The target is a bacterial toxin of the BrnT family: MLIEYDENKRQRTLDERGLDFAHATQLFDGIHLTAVDDRTDYGEMRYISMGYLQGRLVVCVWTYRPIDAPTHRRIISMRRANDREIKKFTAAIHR

The binder is a nanobody that starts as: EVQLVESGGGLVQAGGSLRLFCAASGFTVSDYRMAWLRQAPGKRREWVAYINRKGRTAYADSVRDRFTISRDNAKNTVSLQMNSLKPEDTAIYFCAALKRRPSNGRVWVESFEHWGQGTQVTVSS

Predicted complex (target, then binder):
Amino acid sequence: MLIEYDENKRQRTLDERGLDFAHATQLFDGIHLTAVDDRTDYGEMRYISMGYLQGRLVVCVWTYRPIDAPTHRRIISMRRANDREIKKFTAAIHR
Amino acid sequence: EVQLVESGGGLVQAGGSLRLFCAASGFTVSDYRMAWLRQAPGKRREWVAYINRKGRTAYADSVRDRFTISRDNAKNTVSLQMNSLKPEDTAIYFCAALKRRPSNGRVWVESFEHWGQGTQVTVSS
């Protein structure tokens, strides 16, 4: 599955956090966990995945595009995982 | 009392189809977020399919395009249509329910409050 994103958001996240949306396949090709993001009704379901990007555990919000026959993951946001998220990830993959 | 009872599990050949049913009592399924989860031997429990109160669905990558979660409000049931079954789909399948959205909006396996006893699905090669 291919990766897509808003280029302005990609550049801002890279500048501010050192995380590049363009490398998101590293997360999805490695060990990762995914939850449903049910905060609002966007007309589409969103997903939250935790996995590794260049050795750092990150949290990635994304959705499928097109919704009906997906060919891409659209990366919406990416940040480093906090301590609670690291503990959750470690416990879940250890089980 | 809230109860969930799964049925429809069994033994099926690879490439076959199976439909699971979850009968709910003590609550209305349309008022809850409903899911199917599964646990294979020696593996952690994972979510498979999810339907929110508005009827929007989500699927794990491994089952997307093969499985369909549906809700029947008249019968107060949730079902899982499973097509193109693979040996990797062998697991105990659980129906699960969650009334209130978590404060951060993230629905993990651990978020579900009510569970059925599970129904075994075995896919032979």
């Amino acid at each position: 599955m291919l990766i897509e994103y808003d280029e302005n958001k990609r550049q801002r996240t890279l500048d501010e956090r050192g995380l590049d949306f363009a490398h998101a396949t590293q997360l999805f090709d490695g060990i990762h966990l995914t939850a449903v993001d049910d905060r609002t009704d966007y007309g589409e379901m969103r997903y939250i995945s935790m996995g590794y990007l260049q050795g750092r555990l990150v949290v990635c919000v994304w959705t499928y595009r097109p919704i009906d026959a997906p060919t891409h993951r659209r990366i919406i946001s990416m940040r480093r995982a906090n301590d609670r998220e690291i503990k959750k990830f470690t416990a879940a993959i250890h089980r | 009392e809230v109860q969930l009872v799964e049925s429809g599990g069994g033994l099926v050949q690879a490439g076959g189809s199976l439909r699971l049913f979850c009968a709910a009592s003590g609550f209305t399924v349309s008022d809850y977020r409903m899911a199917w989860l599964r646990q294979a031997p020696g593996k952690r429990r994972e979510w498979v399919a999810y339907i929110n109160r508005k009827g929007r669905t989500a699927y794990a990558d491994s089952v997307r395009d093969r499985f369909t979660i549906s809700r029947d409000n008249a019968k107060n049931t949730v079902s899982l249509q499973m097509n193109s079954l693979k040996p990797e789909d062998t697991a105990i399948y659980f129906c699960a329910a969650l009334k209130r959205r978590p404060s951060n909006g993230r629905v993990w396996v651990e978020s579900f409050e009510h569970w059925g006893q599970g129904t075994q699905v075995t896919v032979s090669s």

The site covers target strands around V36 and Y47, an acidic loop carrying D38 and D41, and a helix bearing K88. Numbering is sequential along each chain, without an antibody scheme. All structures are models, and binding effects are predicted from them rather than measured.

## Step 1

Binder R101 grazes the target loop, while binder R106 meets target I48 and E85, near positive R79. What are R101K and R106Y likely to do to binding?

Prediction: Likely nothing. Both new residues hydrogen-bond to the loop, perhaps offsetting lost salt bridges to target E85 and K88. The starting design stays.

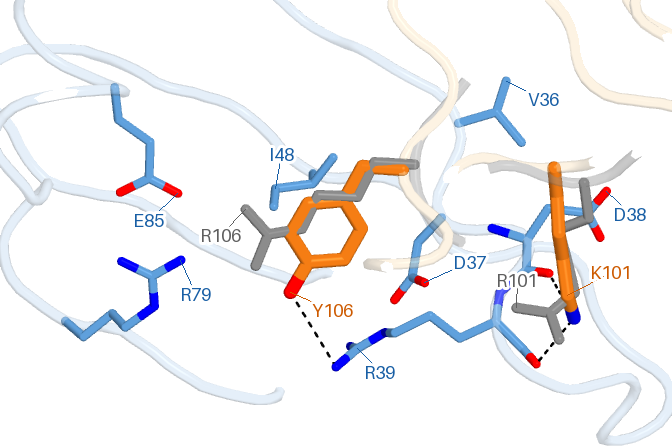
R106Y and R101K (old side chains gray, new orange) beside target D38, R39 and E85 (blue). Throughout, dashed lines are the polar contacts of just the one model drawn; the text follows the consensus of the predictions, so the two can differ.

## Step 2

Binder R56 and E110 form salt bridges with target D41 and K88, respectively. Would one anticipate weaker binding from R56S with E110D?

Prediction: No, comparable binding is anticipated. Aspartate keeps its bridge while serine has none, suggesting that the bridge from position 56 is dispensable here. Neither substitution is kept.

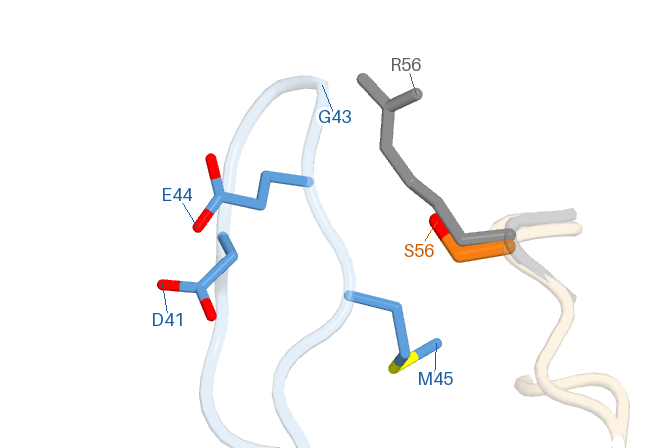
R56S near target D41 and M45.

## Step 3

Binder Y50 lies against target V36 and M45 and hydrogen-bonds to D38, whose backbone pairs with binder G105. Do Y50I and G105V make a stronger binder or a weaker one?

Prediction: A much weaker one. No reliable binding pose emerges. Losing tyrosine's ring and hydroxyl, or glycine's flexibility, could be responsible.

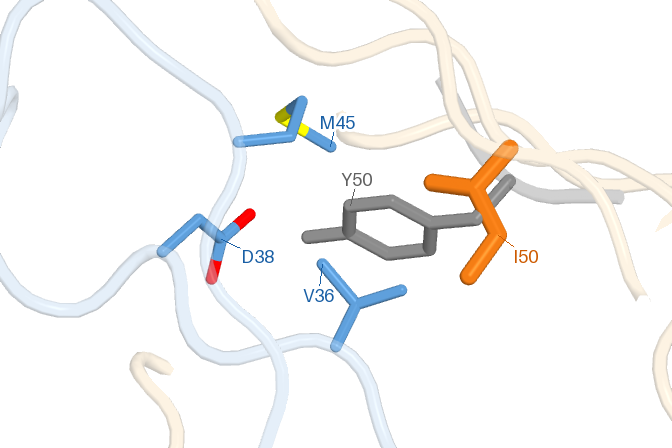
Y50I near target V36, D38 and M45.

## Step 4

Binder Y50 contacts target V36, D38 and M45, whereas binder T57 only brushes target M45. What would you expect Y50G and T57V to do to binding?

Prediction: Probably weaken it greatly. The binder cannot be placed reliably, plausibly because glycine removes all of tyrosine's side-chain contacts.

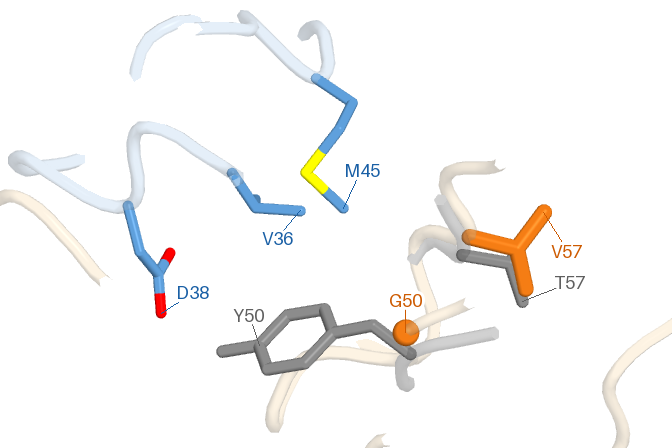
Y50G and T57V near target V36, D38 and M45.

## Step 5

Binder T57 and Y59 skim target M45 and Y47, respectively. Is T57I with Y59W an improvement over the best design so far?

Prediction: Yes, an improvement, and both carry forward. The backbone of binder W59 hydrogen-bonds to target Y47, and binder R56 gains a hydrogen bond to target G43. The larger side chains may settle this stretch of CDR2.

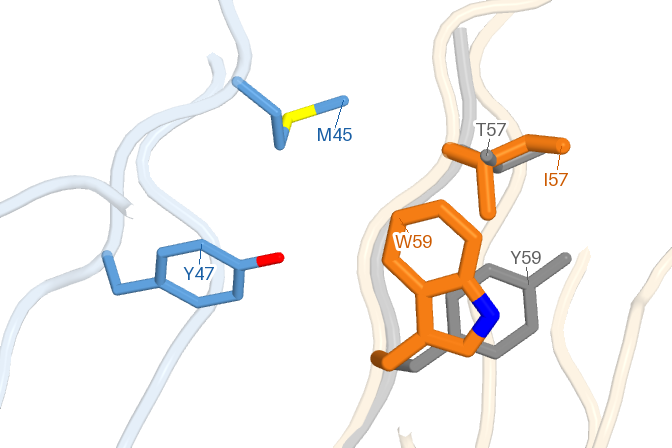
Y59W and T57I beside target M45 and Y47.

## Step 6

Binder R106 contacts target I48 and E85 but sits near positive R39 and R79. Binder V107 pairs backbones with target V36. What are R106F and V107D likely to do to binding?

Prediction: Likely enhance it, and both are kept. The pose shifts: phenylalanine nestles among target L33, M50, K88, F89 and A92, while aspartate forms a salt bridge with target K88. Hydrophobic burial and better charge matching probably outweigh the lost contacts.

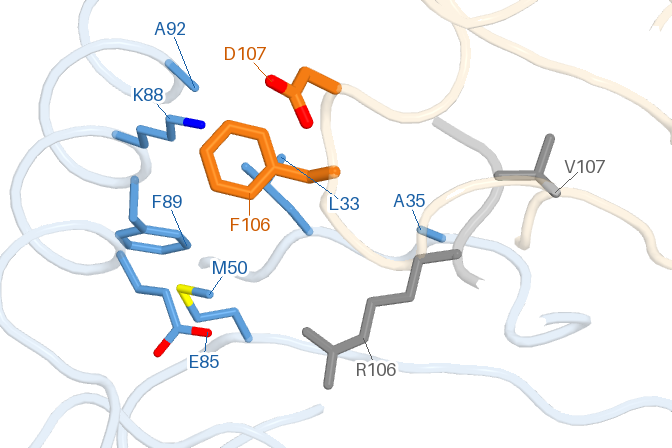
R106F and V107D near target L33, M50 and K88, with the old binder laid onto the new pose.

## Step 7

Binder R56 pairs with target D41, and binder F106 occupies the hydrophobic patch. Would one anticipate weaker binding from R56H with F106Y?

Prediction: Yes, weaker binding is anticipated. Histidine loses the salt bridge, and tyrosine loses target M50 and F89. Its hydroxyl may suit this oily surface poorly.

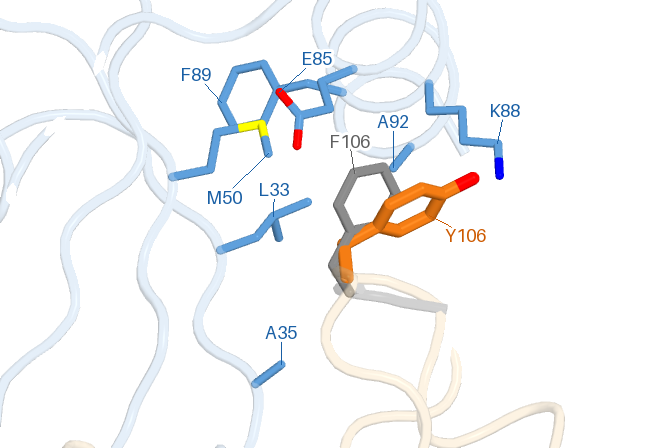
F106Y near target L33, M50 and F89.

## Step 8

Binder W59 hydrogen-bonds to target Y47, and binder N104 rests on target R39 and I48. Do W59Y and N104D make a stronger binder or a weaker one?

Prediction: Neither; expected binding is equivalent, and the pair is dropped. Aspartate's new salt bridge to target R84 may balance the lost hydrogen bond.

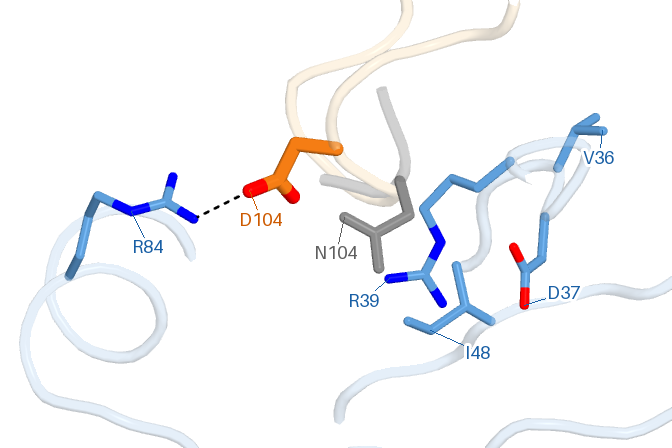
N104D near target R39, I48 and R84.

## Step 9

Binder Y50 hydrogen-bonds to target D38, while binder G105 now just grazes target A35. What would you expect Y50W and G105M to do to binding?

Prediction: Probably weaken it sharply. Tryptophan preserves the packing but loses the hydrogen bond. Methionine reaches target L33, I48 and M50, yet neighboring CDR3 residues lose loop contacts. Either change could explain the decline.

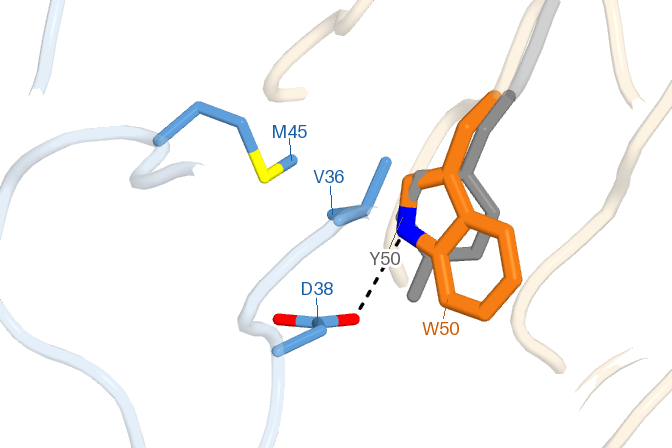
Y50W against target V36, D38 and M45.

## Step 10

Binder N52 hydrogen-bonds to target D38, which binder P102 also touches. Is N52H with P102R an improvement?

Prediction: No, a setback. Histidine touches target D38 without the hydrogen bond, and arginine finds no lasting partner. Asparagine's geometry or proline's rigidity may matter here.

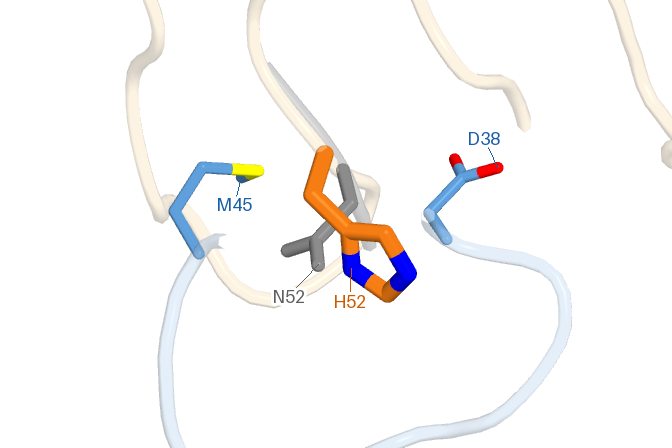
N52H near target D38 and M45.

## Step 11

Binder N52 bonds to target D38, and binder F106 lies against target L33 and M50. What are N52M and F106Y likely to do to binding?

Prediction: Likely diminish it greatly. With no dependable pose, the cause is uncertain, though methionine cannot replace asparagine as a hydrogen-bond donor.

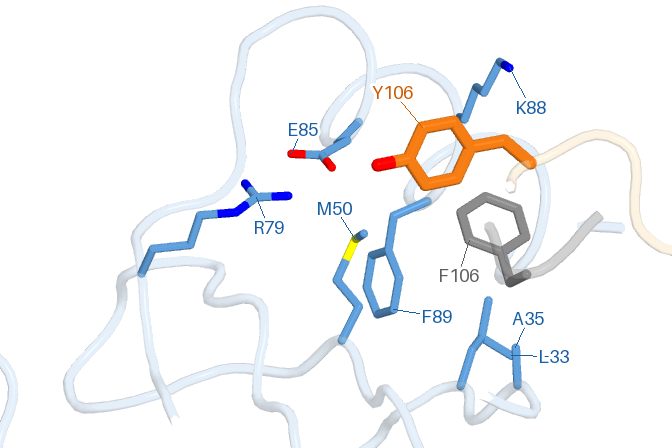
F106Y near target L33, M50 and K88, with the variant laid onto the earlier design's pose.

## Step 12

Binder R33 now hardly reaches target D38, and binder R100 has no consistent target contact. Would one anticipate weaker binding from R33W with R100E?

Prediction: No, one would anticipate better binding, and both carry forward. Neither new residue makes much contact, but binder R101 gains packing against target D38, and binder F106 against target V59. The benefit may be indirect, through CDR3's shape.

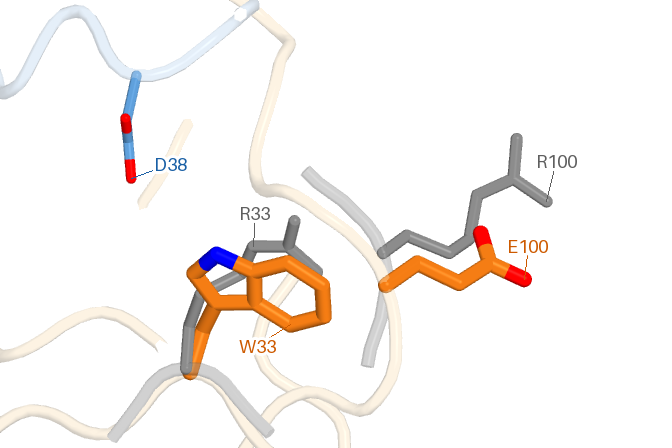
R33W and R100E with target D38.

## Step 13

Binder W33 brushes target D38, and binder W59 bonds to target Y47. Does reverting both, through W33R and W59Y, make a stronger binder or a weaker one?

Prediction: A weaker one. Target Y47 loses that hydrogen bond and its packing with binder W47. One or both of the replaced tryptophans may help position their neighbors.

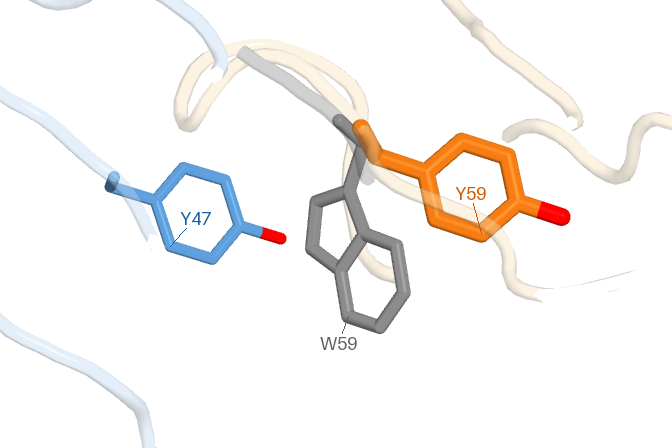
W59Y beside target Y47.

## Step 14

Binder I57 lightly touches target M45 and Y47, and binder P102 skims the acidic loop. What would you expect I57L and P102N to do to binding?

Prediction: Probably weaken it greatly. Leucine's contacts resemble isoleucine's, but asparagine makes no steady contact and binder R101 loses its bonds to target D38. Proline may hold that arginine in place.

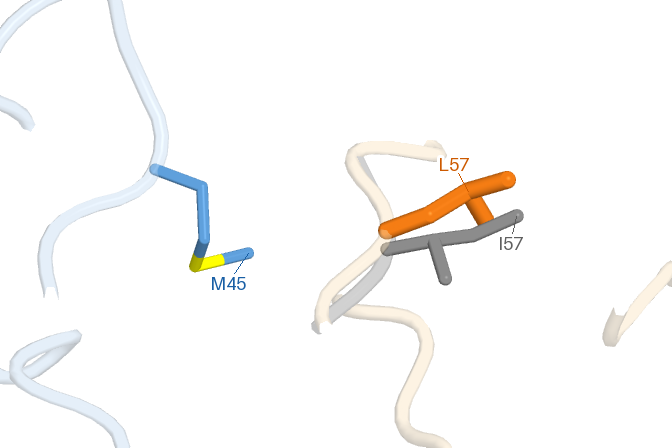
I57L beside target M45.

## Step 15

Binder I57 grazes target M45 and Y47, while binder D107 now bridges target R84 and K88. Is I57L with D107G an improvement?

Prediction: No, a move backward. Leucine's contacts stay slight, while glycine forfeits both salt bridges, a plausible cause.

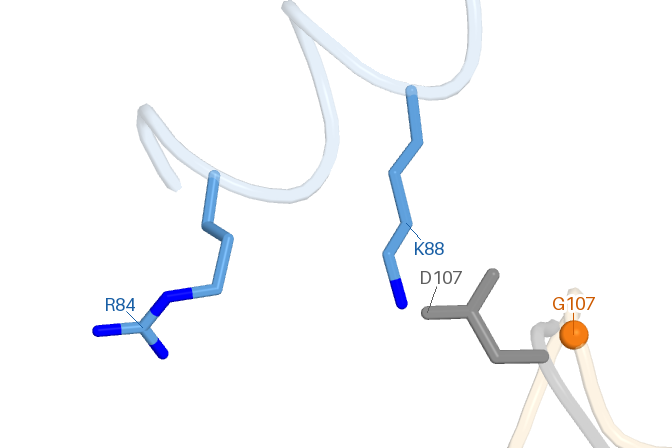
D107G near target R84 and K88.

## Step 16

Binder R101 grips the loop at target D38, and binder F106 sits among target L33, I48, M50 and V59. What are R101N and F106N likely to do to binding?

Prediction: Likely diminish it severely. Binder N101 retains only a hydrogen bond to the loop's backbone, and binder N106 leaves the hydrophobic patch. Short, polar asparagine seems unable to fill either role.

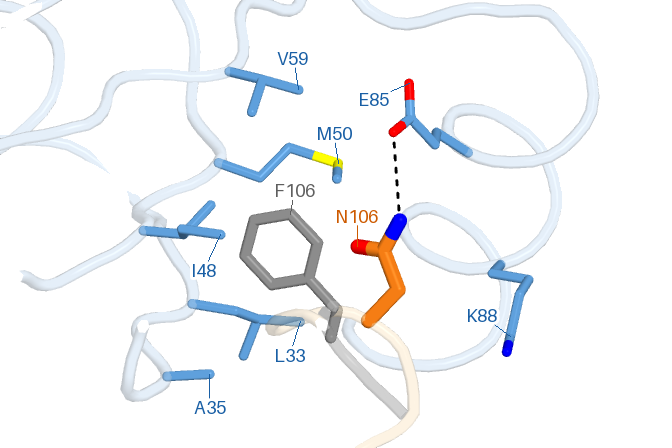
F106N near target L33, I48, M50 and V59.

## Step 17

Binder I57 skims target M45 and Y47, and binder F106 fills the hydrophobic patch. Would one anticipate weaker binding from I57L with F106Y?

Prediction: Yes, much weaker binding is anticipated. Tyrosine hydrogen-bonds to the backbone of target K88 but loses target A35, I48, S49 and V59, suggesting poorer burial. Leucine's contacts look unchanged, though every variant carrying it fares worse.

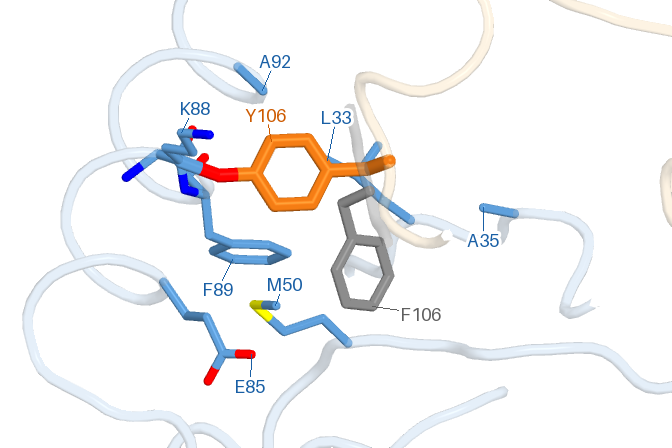
F106Y near target L33, M50, K88 and A92.

## Step 18

Binder R56 pairs with target D41, and binder W108 covers target A35 and V36. Do R56Y and W108Y make a stronger binder or a weaker one?

Prediction: A far weaker one. Binder Y56 trades the salt bridge for contacts along target G43 to M45, while binder Y108 keeps the same partners. Since losing that bridge is tolerated in step 2, the contacts do not readily explain this drop.

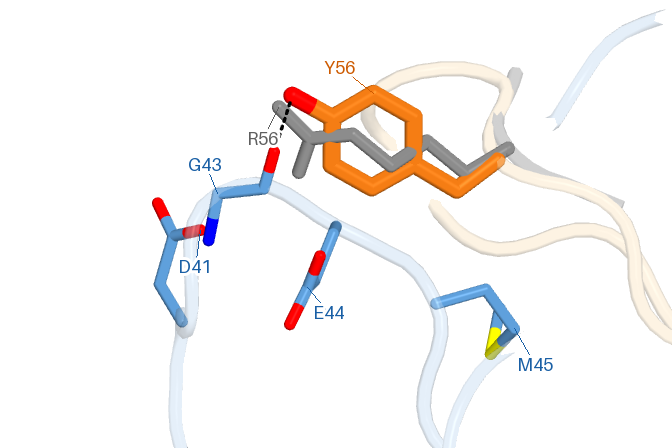
R56Y near target D41, G43, E44 and M45.

## What the target wants

The best design comes from step 12. It carries R33W, T57I, Y59W, R100E, R106F and V107D, and is predicted to bind far better than the start.

Its sequence is: EVQLVESGGGLVQAGGSLRLFCAASGFTVSDYWMAWLRQAPGKRREWVAYINRKGRIAWADSVRDRFTISRDNAKNTVSLQMNSLKPEDTAIYFCAALKERPSNGFDWVESFEHWGQGTQVTVSS

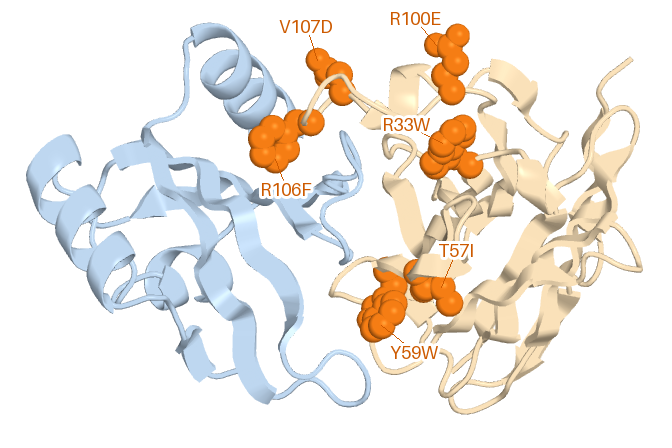
The final complex, with the target pale blue, the binder pale orange and changed side chains as orange spheres.

The predictions favor hydrogen-bond donors and positive charge facing the acidic loop: binder Y50, N52 and R101 at target D38, and binder K54 and R56 at target D41. They favor phenylalanine at binder position 106 for the hydrophobic patch, with aspartate at 107 for target R84 and K88. Binder W47 and W108 lay large rings across the strands, while binder W33, I57, W59, E100 and P102 may support the fit.

The predictions disfavor variants that replace binder Y50 or N52, exchange F106 for a more polar residue, remove D107's charge, or disturb I57 or P102. Because substitutions come in pairs, each individual preference remains an inference.